Designing a minibinder against a Microbulbifer acetyltransferase

How can a small protein grip a surface that mixes an exposed strand edge, greasy patches and clusters of charge? Backbone groups need hydrogen-bond partners, hydrocarbon needs cover, and any polar group taken from water needs compensation. Our target is the [ribosomal protein bS18]-alanine N-acetyltransferase of Microbulbifer.

Target sequence: MSADDIAAVHTNEILAYSHPWTQDVFHDCLTNGCSCLVAETDNKIVGHGIMSAPFGQARIFNICIAPQWQGRGFGRLMVEHMLDVGRKYGAQIAFLEVRPSNVNAIRLYKSIGFSEVGRRRNYYPAEDSREDAIVMALPLTSGTAGFCSALRPRC

Starting binder, 68 residues: QFLKFRINPKFFNSKDKEKFIKFAKRLLEKYGKKIDDKELIKEYEEALKQKDIEKLIEVVFSFLKQLQ

Structure prediction before any mutation:
Amino acid sequence: MSADDIAAVHTNEILAYSHPWTQDVFHDCLTNGCSCLVAETDNKIVGHGIMSAPFGQARIFNICIAPQWQGRGFGRLMVEHMLDVGRKYGAQIAFLEVRPSNVNAIRLYKSIGFSEVGRRRNYYPAEDSREDAIVMALPLTSGTAGFCSALRPRC
Amino acid sequence: QFLKFRINPKFFNSKDKEKFIKFAKRLLEKYGKKIDDKELIKEYEEALKQKDIEKLIEVVFSFLKQLQ
């Protein structure tokens, strides 16, 4: 993603989300060292992803496939690419948060290997209330004996 | 159909604590009033004051998600 992409990214964001990020939020992520990705086909931006991988932990802040491009497997490819970016930066675990009402995203994340590791109460804005967040995690370490320790919450 | 991915040429160094703290401060200053979760804002401010990096990662992540 470059600054010239933000207008197109924002157009897709507002089509995909009821509470979209503003262009200023995308710009701040881009200029303050987040990993900001676009996925393209046929010279069209079909999706975007915003992540960071501080201190061995990859965090997916935003992931979007434009509505007209959904249902084609592009969401899986985007998440898998973002996980590869996390691995390249030395991340040992990936985290994301998702609305319980976003059942399609949850199915996708589970099919990739994410599992629920927690919930945050009254987290997301909704019409007359707030919705909880499901916290999901995926170990990024390749086949090592650490396979359960990274998924256990620290109390 | 073939996907091409483009990523920005500069990104956050995961080992640079001061750069992460600066980013977290900027986010709170610019967008903190848009977040009506007072408990999250309180935790965010405390994590900044203490320079508690592990807590700051969690609250920054939550903060960005609540802007959506």

Every structure and change in binding here comes from computer prediction, with nothing measured at the bench. Each round makes swaps in the reference, the best design so far. Swapped residues always belong to the binder, and the residues they touch to the target.

Problem 1. Binder F12 touches target G33 and P54; F23 touches C29, N32 and C34; F61 lies against R59, F61 and F95 through E97; Q68 hydrogen-bonds to E13 and N62. Would we regret ordering F12Q, F23M, F61M and Q68F?

Solution. Probably; predicted binding gets worse. Q12 has no steady partner, both methionines cover less, and F68 trades hydrogen bonds for packing around target W21. Any of these could contribute.

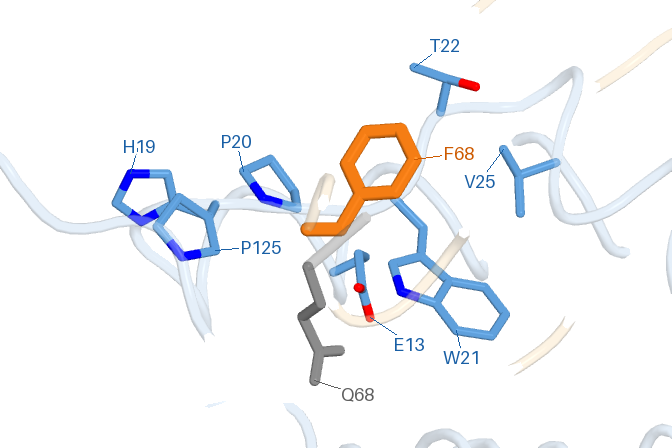
Q68F near target E13, W21 and V25, with the old side chain gray, the new one orange and target residues blue. The close-ups each come from a single predicted structure, whose polar contacts are dashed; the text counts only contacts that most of the models share.

Problem 2. Binder Q1 touches target F74, K4 pairs its backbone with E40, and R6 forms salt bridges with D5 and E40. Can we order Q1T, K4F, R6L and F61N without fear of losing binding?

Solution. No, predicted binding drops. Backbone pairing survives, but L6 cannot form salt bridges, and N61, though bonded to target E97, leaves F95 and L96. Both losses are plausible causes.

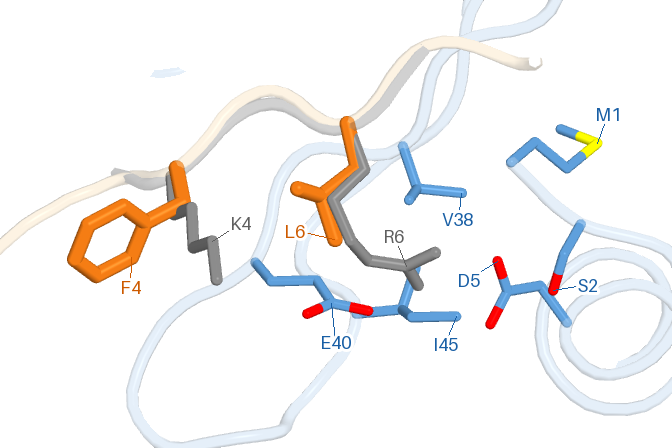
R6L and K4F beside target D5, V38 and E40.

Problem 3. Binder L3 rests on target A39, F74 and L77, N8 bonds to the backbone of C34 and C36, F11 touches Y89, and Q66 bonds to Y123 and R130. Is the L3S, N8D, F11K, Q66R variant predicted to bind more strongly?

Solution. No, it appears far weaker, and no reliable complex emerges. Stripping two greasy side chains may matter, but there are no contacts to check.

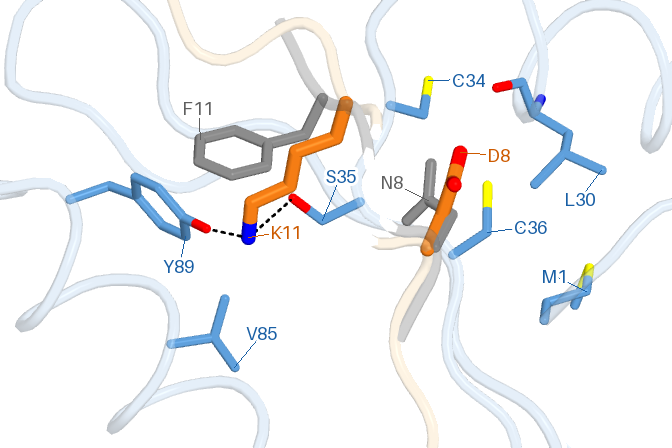
N8D and F11K near target C34, C36 and Y89.

Problem 4. Binder I7 touches target L37 and V85, F20 touches P54, and I57 touches P54, F55 and R59. Are I7L, F20L, F23L and I57V swaps we would regret?

Solution. Probably; modelled binding worsens. L7 and V57 keep their partners, but L20 leaves target P54 and L23 retains only N32. Leucine seems to lack the rings' reach.

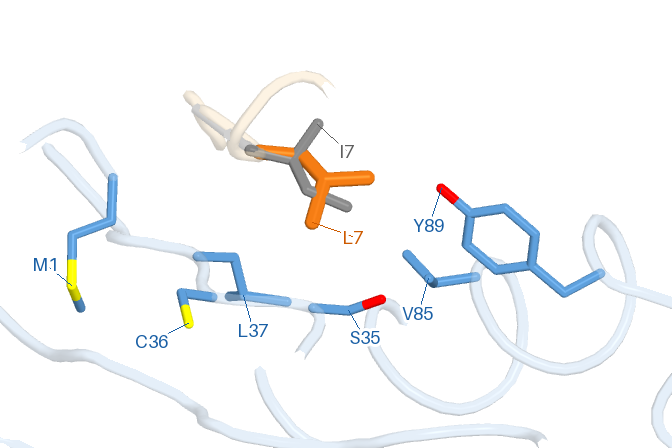
I7L beside target S35, L37 and V85.

Problem 5. Binder Y31 hydrogen-bonds to target D28 and the backbone of D24 and V25, while L67 touches V25. Can we safely order Y31F, F61Y and L67H?

Solution. No, predicted binding falls sharply, with no trustworthy pose. Removing the hydroxyl of binder Y31 is one suspect, though the swaps cannot be separated.

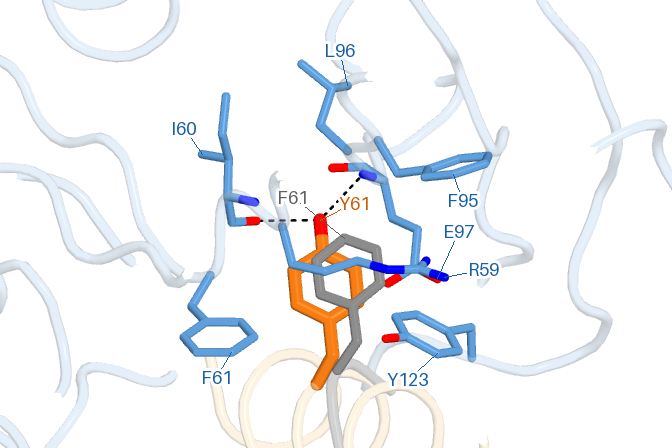
F61Y among target R59, F61, F95 and E97.

Problem 6. Binder L64 touches target W21 and F61, while E43 has no steady partner. Should R6L, E43D, I57K and L64Y strengthen predicted binding?

Solution. No, it appears much weaker. Y64 adds target C29 and C34, but the salt bridges at binder position 6 vanish and K57 leaves target R59, perhaps repelled by it.

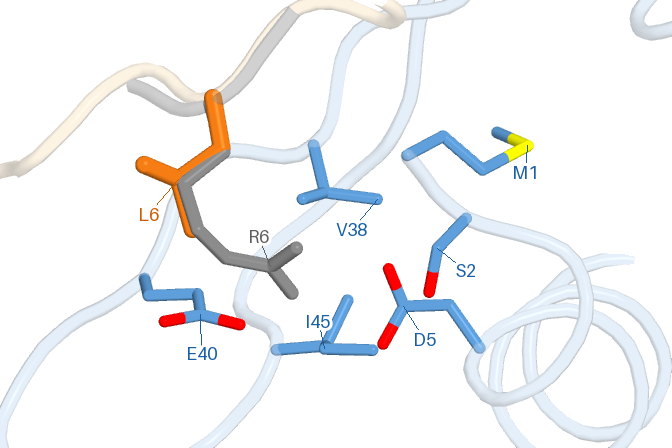
R6L near target D5, V38 and E40.

Problem 7. Binder F20 rests on target P54, K30 forms a salt bridge with D28, and V59 makes no steady contact. Would we regret F20Y, K30R and V59L?

Solution. No, predicted binding improves, and this becomes the reference. R30 reaches both target D24 and D28, Y20 keeps P54, and L59 stays off the interface. The extra salt bridge may help, but no swap is tested alone.

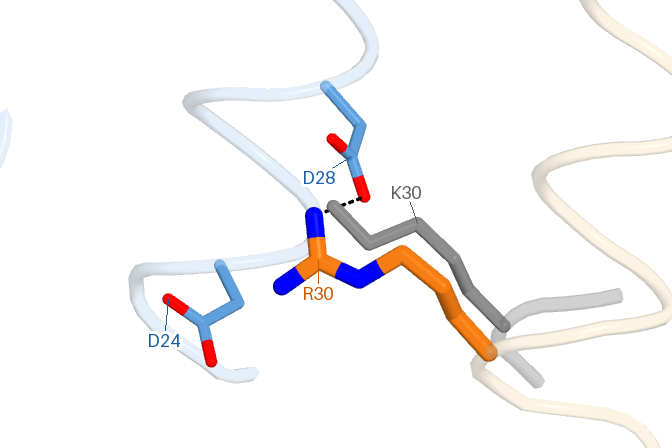
K30R beside target D24 and D28.

Problem 8. Binder F2 now grazes target E40 and T41, and Q66 rests on Y123. Can we order F2P, K4R, R30K and Q66R without worry?

Solution. Yes, predicted binding holds steady, and the reference stays. R4 keeps the backbone pairing, and R66 bonds to target Y123 despite nearing positive R130. K30 gives up target D24, suggesting that this bridge is dispensable.

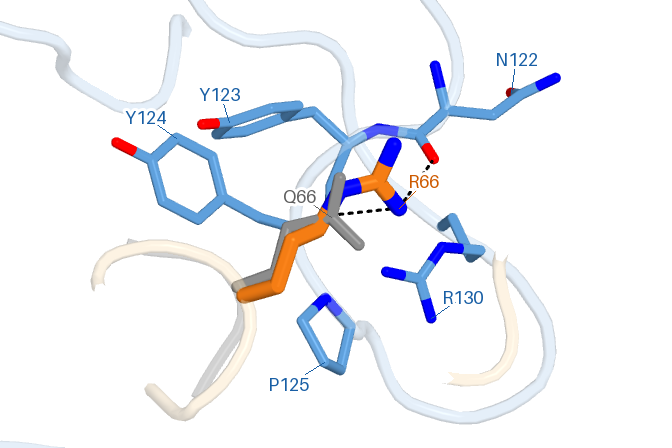
Q66R near target Y123 and R130.

Problem 9. Binder F5 nestles against target A39, L77, M78 and H81, and R30 pairs with two aspartates. Is F5Y, F23H, R30D and F61Y predicted to bind more strongly?

Solution. No, far more weakly, with no dependable pose. An acid facing acids, or polar groups on packed rings, could be responsible.

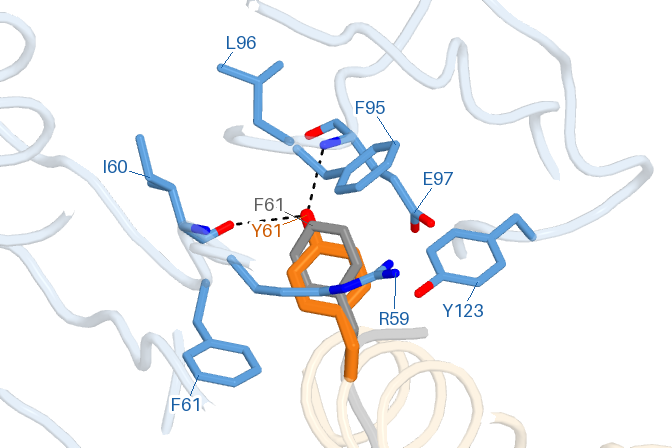
F61Y near target I60, F95 and L96.

Problem 10. Binder E58 forms a salt bridge with target R120, D37 has no steady partner, and F23 and L67 keep their original contacts. Would we regret F23Y, D37N, E58Q and L67I?

Solution. Probably; computed binding declines. I67 keeps target V25, but Y23 loses C29 and C34, and Q58 loses the bridge. New backbone bonds elsewhere apparently do not compensate.

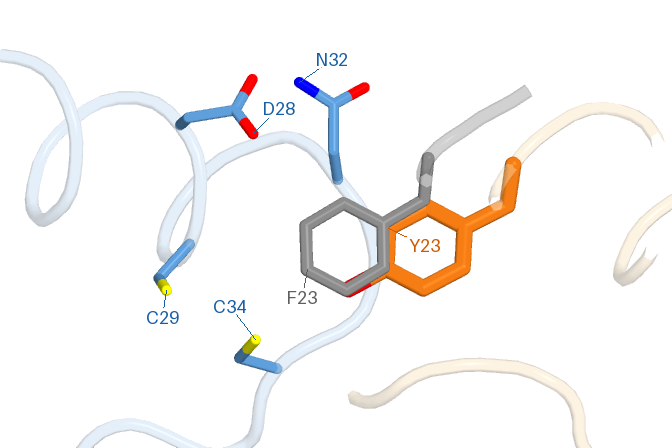
F23Y beside target C29, N32 and C34.

Problem 11. Binder F61 covers target R59 through F61 and F95 through E97, K65 bonds to the backbone of target F61, and K10 has no steady partner. Can we order K10N, R30K, F61Q and K65R without losing binding?

Solution. Yes, predicted binding improves, giving a new reference. Q61 hydrogen-bonds to target R59 and the backbone of I60 and F95, while R65 adds bonds to Y124 and the E97 backbone. N10 only grazes the target. The pocket probably rewards well-placed polar groups, including ones the shorter N61 did not reach, though credit belongs to the set.

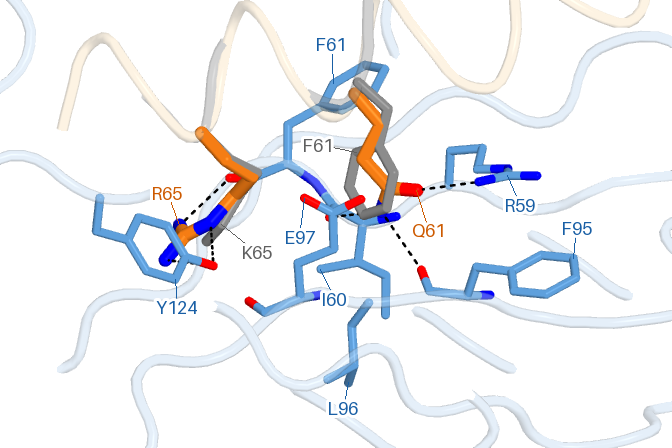
F61Q and K65R among target R59, I60, F95, E97 and Y124.

Problem 12. Binder S14 grazes target F55 and R26 grazes D28 and N32, while F5 and Y31 hold their original sites. Do F5D, S14R, R26Q and Y31S raise predicted affinity?

Solution. No, it falls steeply. D5 bonds to target H81 but abandons the greasy patch, and S31 barely reaches V25. Losing both rings likely outweighs Q26's new bond to target N32.

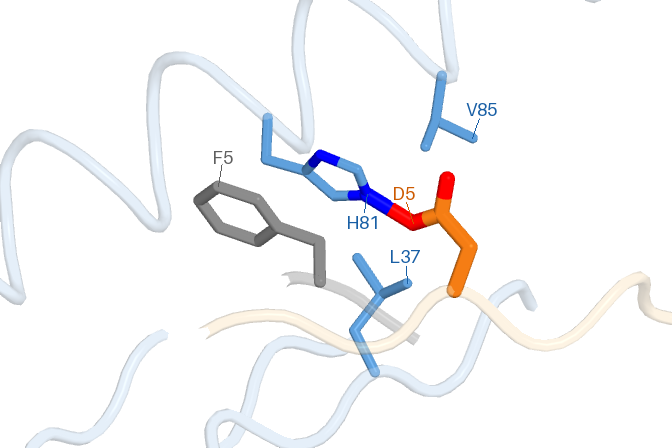
F5D near target L37, H81 and V85, with the old binder laid onto the new pose.

Problem 13. Binder L3 covers target F74 and L77, and R65 bonds to F61, E97 and Y124. Would we regret L3N, F23H and R65V?

Solution. Very likely; predicted binding is far worse. N3 leaves the greasy patch, H23 keeps only target N32, and V65 packs against Y123 and Y124 without hydrogen bonds. Three footholds seem to weaken together.

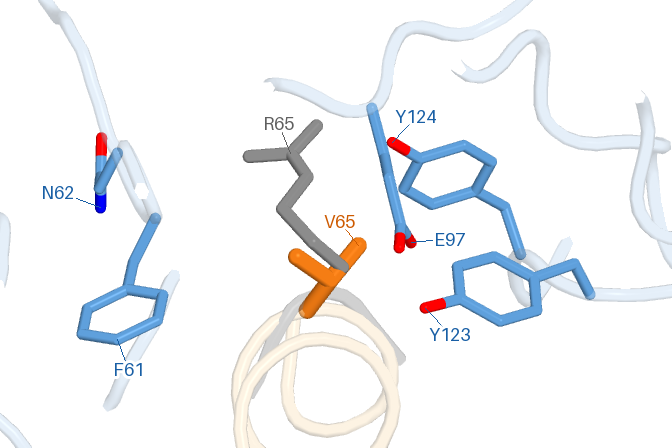
R65V near target E97, Y123 and Y124.

Problem 14. Binder R6 still bridges target D5 and E40, N8 touches L30, C34 and C36, and L64 touches W21 and F61. Can we safely order R6E, N8G and L64F?

Solution. No, predicted binding drops. F64 adds target V25 and C29, but E6 faces two acids and G8 keeps only backbone pairing. Repulsion and lost side-chain bonds probably dominate.

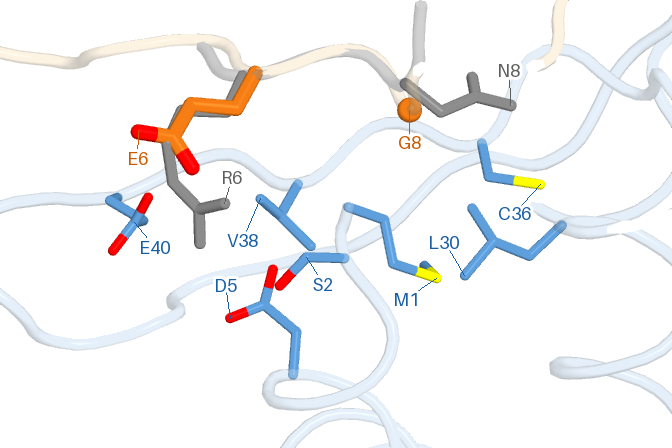
R6E and N8G near target D5, C36 and E40.

Problem 15. Binder E54 hydrogen-bonds to target Q57, and L67 touches V25. Is R6E, E54R and L67F predicted to bind more strongly?

Solution. No, much more weakly. R54 switches to the backbone of target F55, and F67 adds W21. Binder E6 again faces target E40, a likely cost, though contacts do not explain the steeper fall.

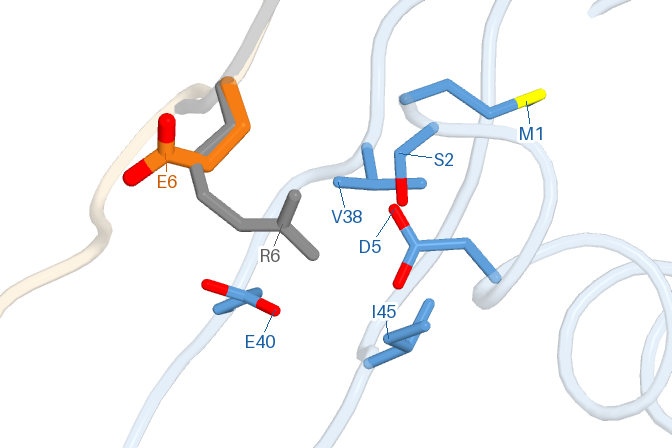
R6E beside target D5 and E40.

Problem 16. Binder K15 grazes target F55, I57 spans P54, F55, Q57 and R59, and E58 pairs with R120. Would we regret K15E, I57Q, E58D and L64F?

Solution. Not really; predicted binding is about unchanged, and the reference stays. Q57 keeps only target F55, D58 pairs with R59 instead, and F64 adds V25 and C29. Gains and losses may cancel.

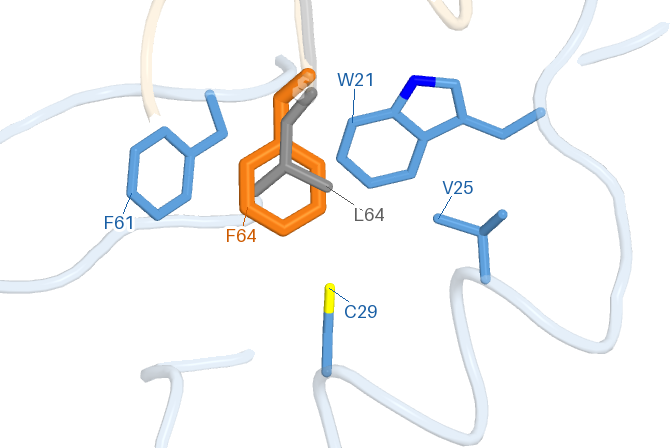
L64F among target W21, V25, C29 and F61.

Problem 17. Binder N8, Q61 and R65 all hydrogen-bond to target backbone, while Q50 has no steady partner. Can we order N8D, Q50E, Q61F and R65S without worry?

Solution. No, predicted binding falls sharply. F61 restores the earlier packing, but the side-chain hydrogen bonds from binder positions 8, 61 and 65 disappear, which probably explains the decline.

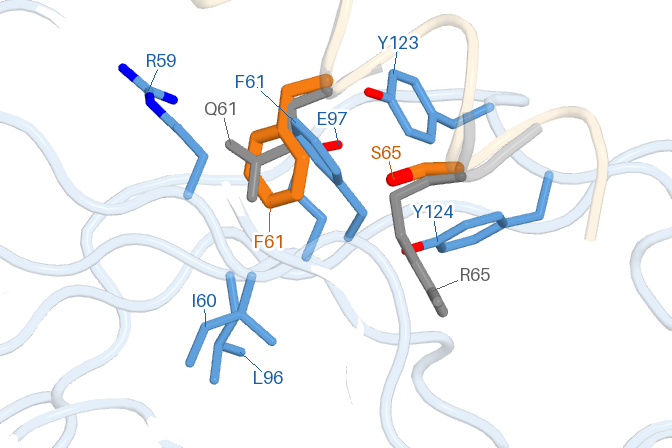
Q61F and R65S near target R59, I60, E97 and Y124.

The best design comes from round 11. It carries K10N, F20Y, V59L, F61Q and K65R, and is predicted to bind far better than the start.

Final sequence: QFLKFRINPNFFNSKDKEKYIKFAKRLLEKYGKKIDDKELIKEYEEALKQKDIEKLIELVQSFLRQLQ

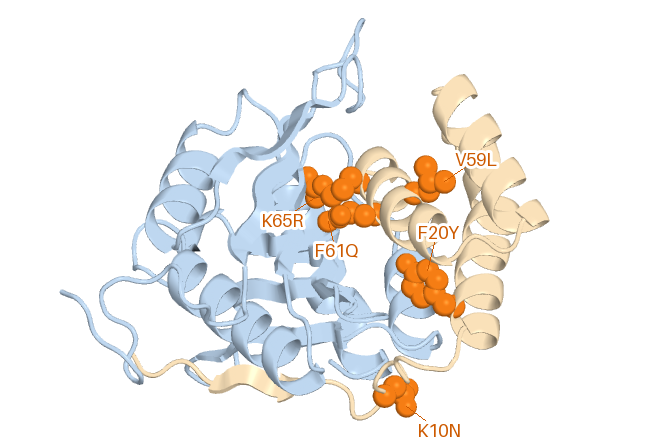
The final complex, with the target pale blue, the binder pale orange and changed side chains as orange spheres.

What does this target want? Since swaps came in groups, each preference is an inference. The predictions favor a binder strand paired along target C36 to E40, with greasy L3 and F5 covering the patch around target L77, positive R6 facing target D5 and E40, and an amide at N8.

Further along the binder, they favor a ring at 20 against target P54, phenylalanine at 23 against C29 and C34, lysine or arginine at 30 facing D28, and tyrosine at 31. Binder Q61 and R65 supply long polar side chains that reach target backbone, while position 64 appears to accept leucine or phenylalanine.

The predictions argue against acids facing the target's acids, small polar residues over its greasy patches, and shortening side chains that reach its backbone.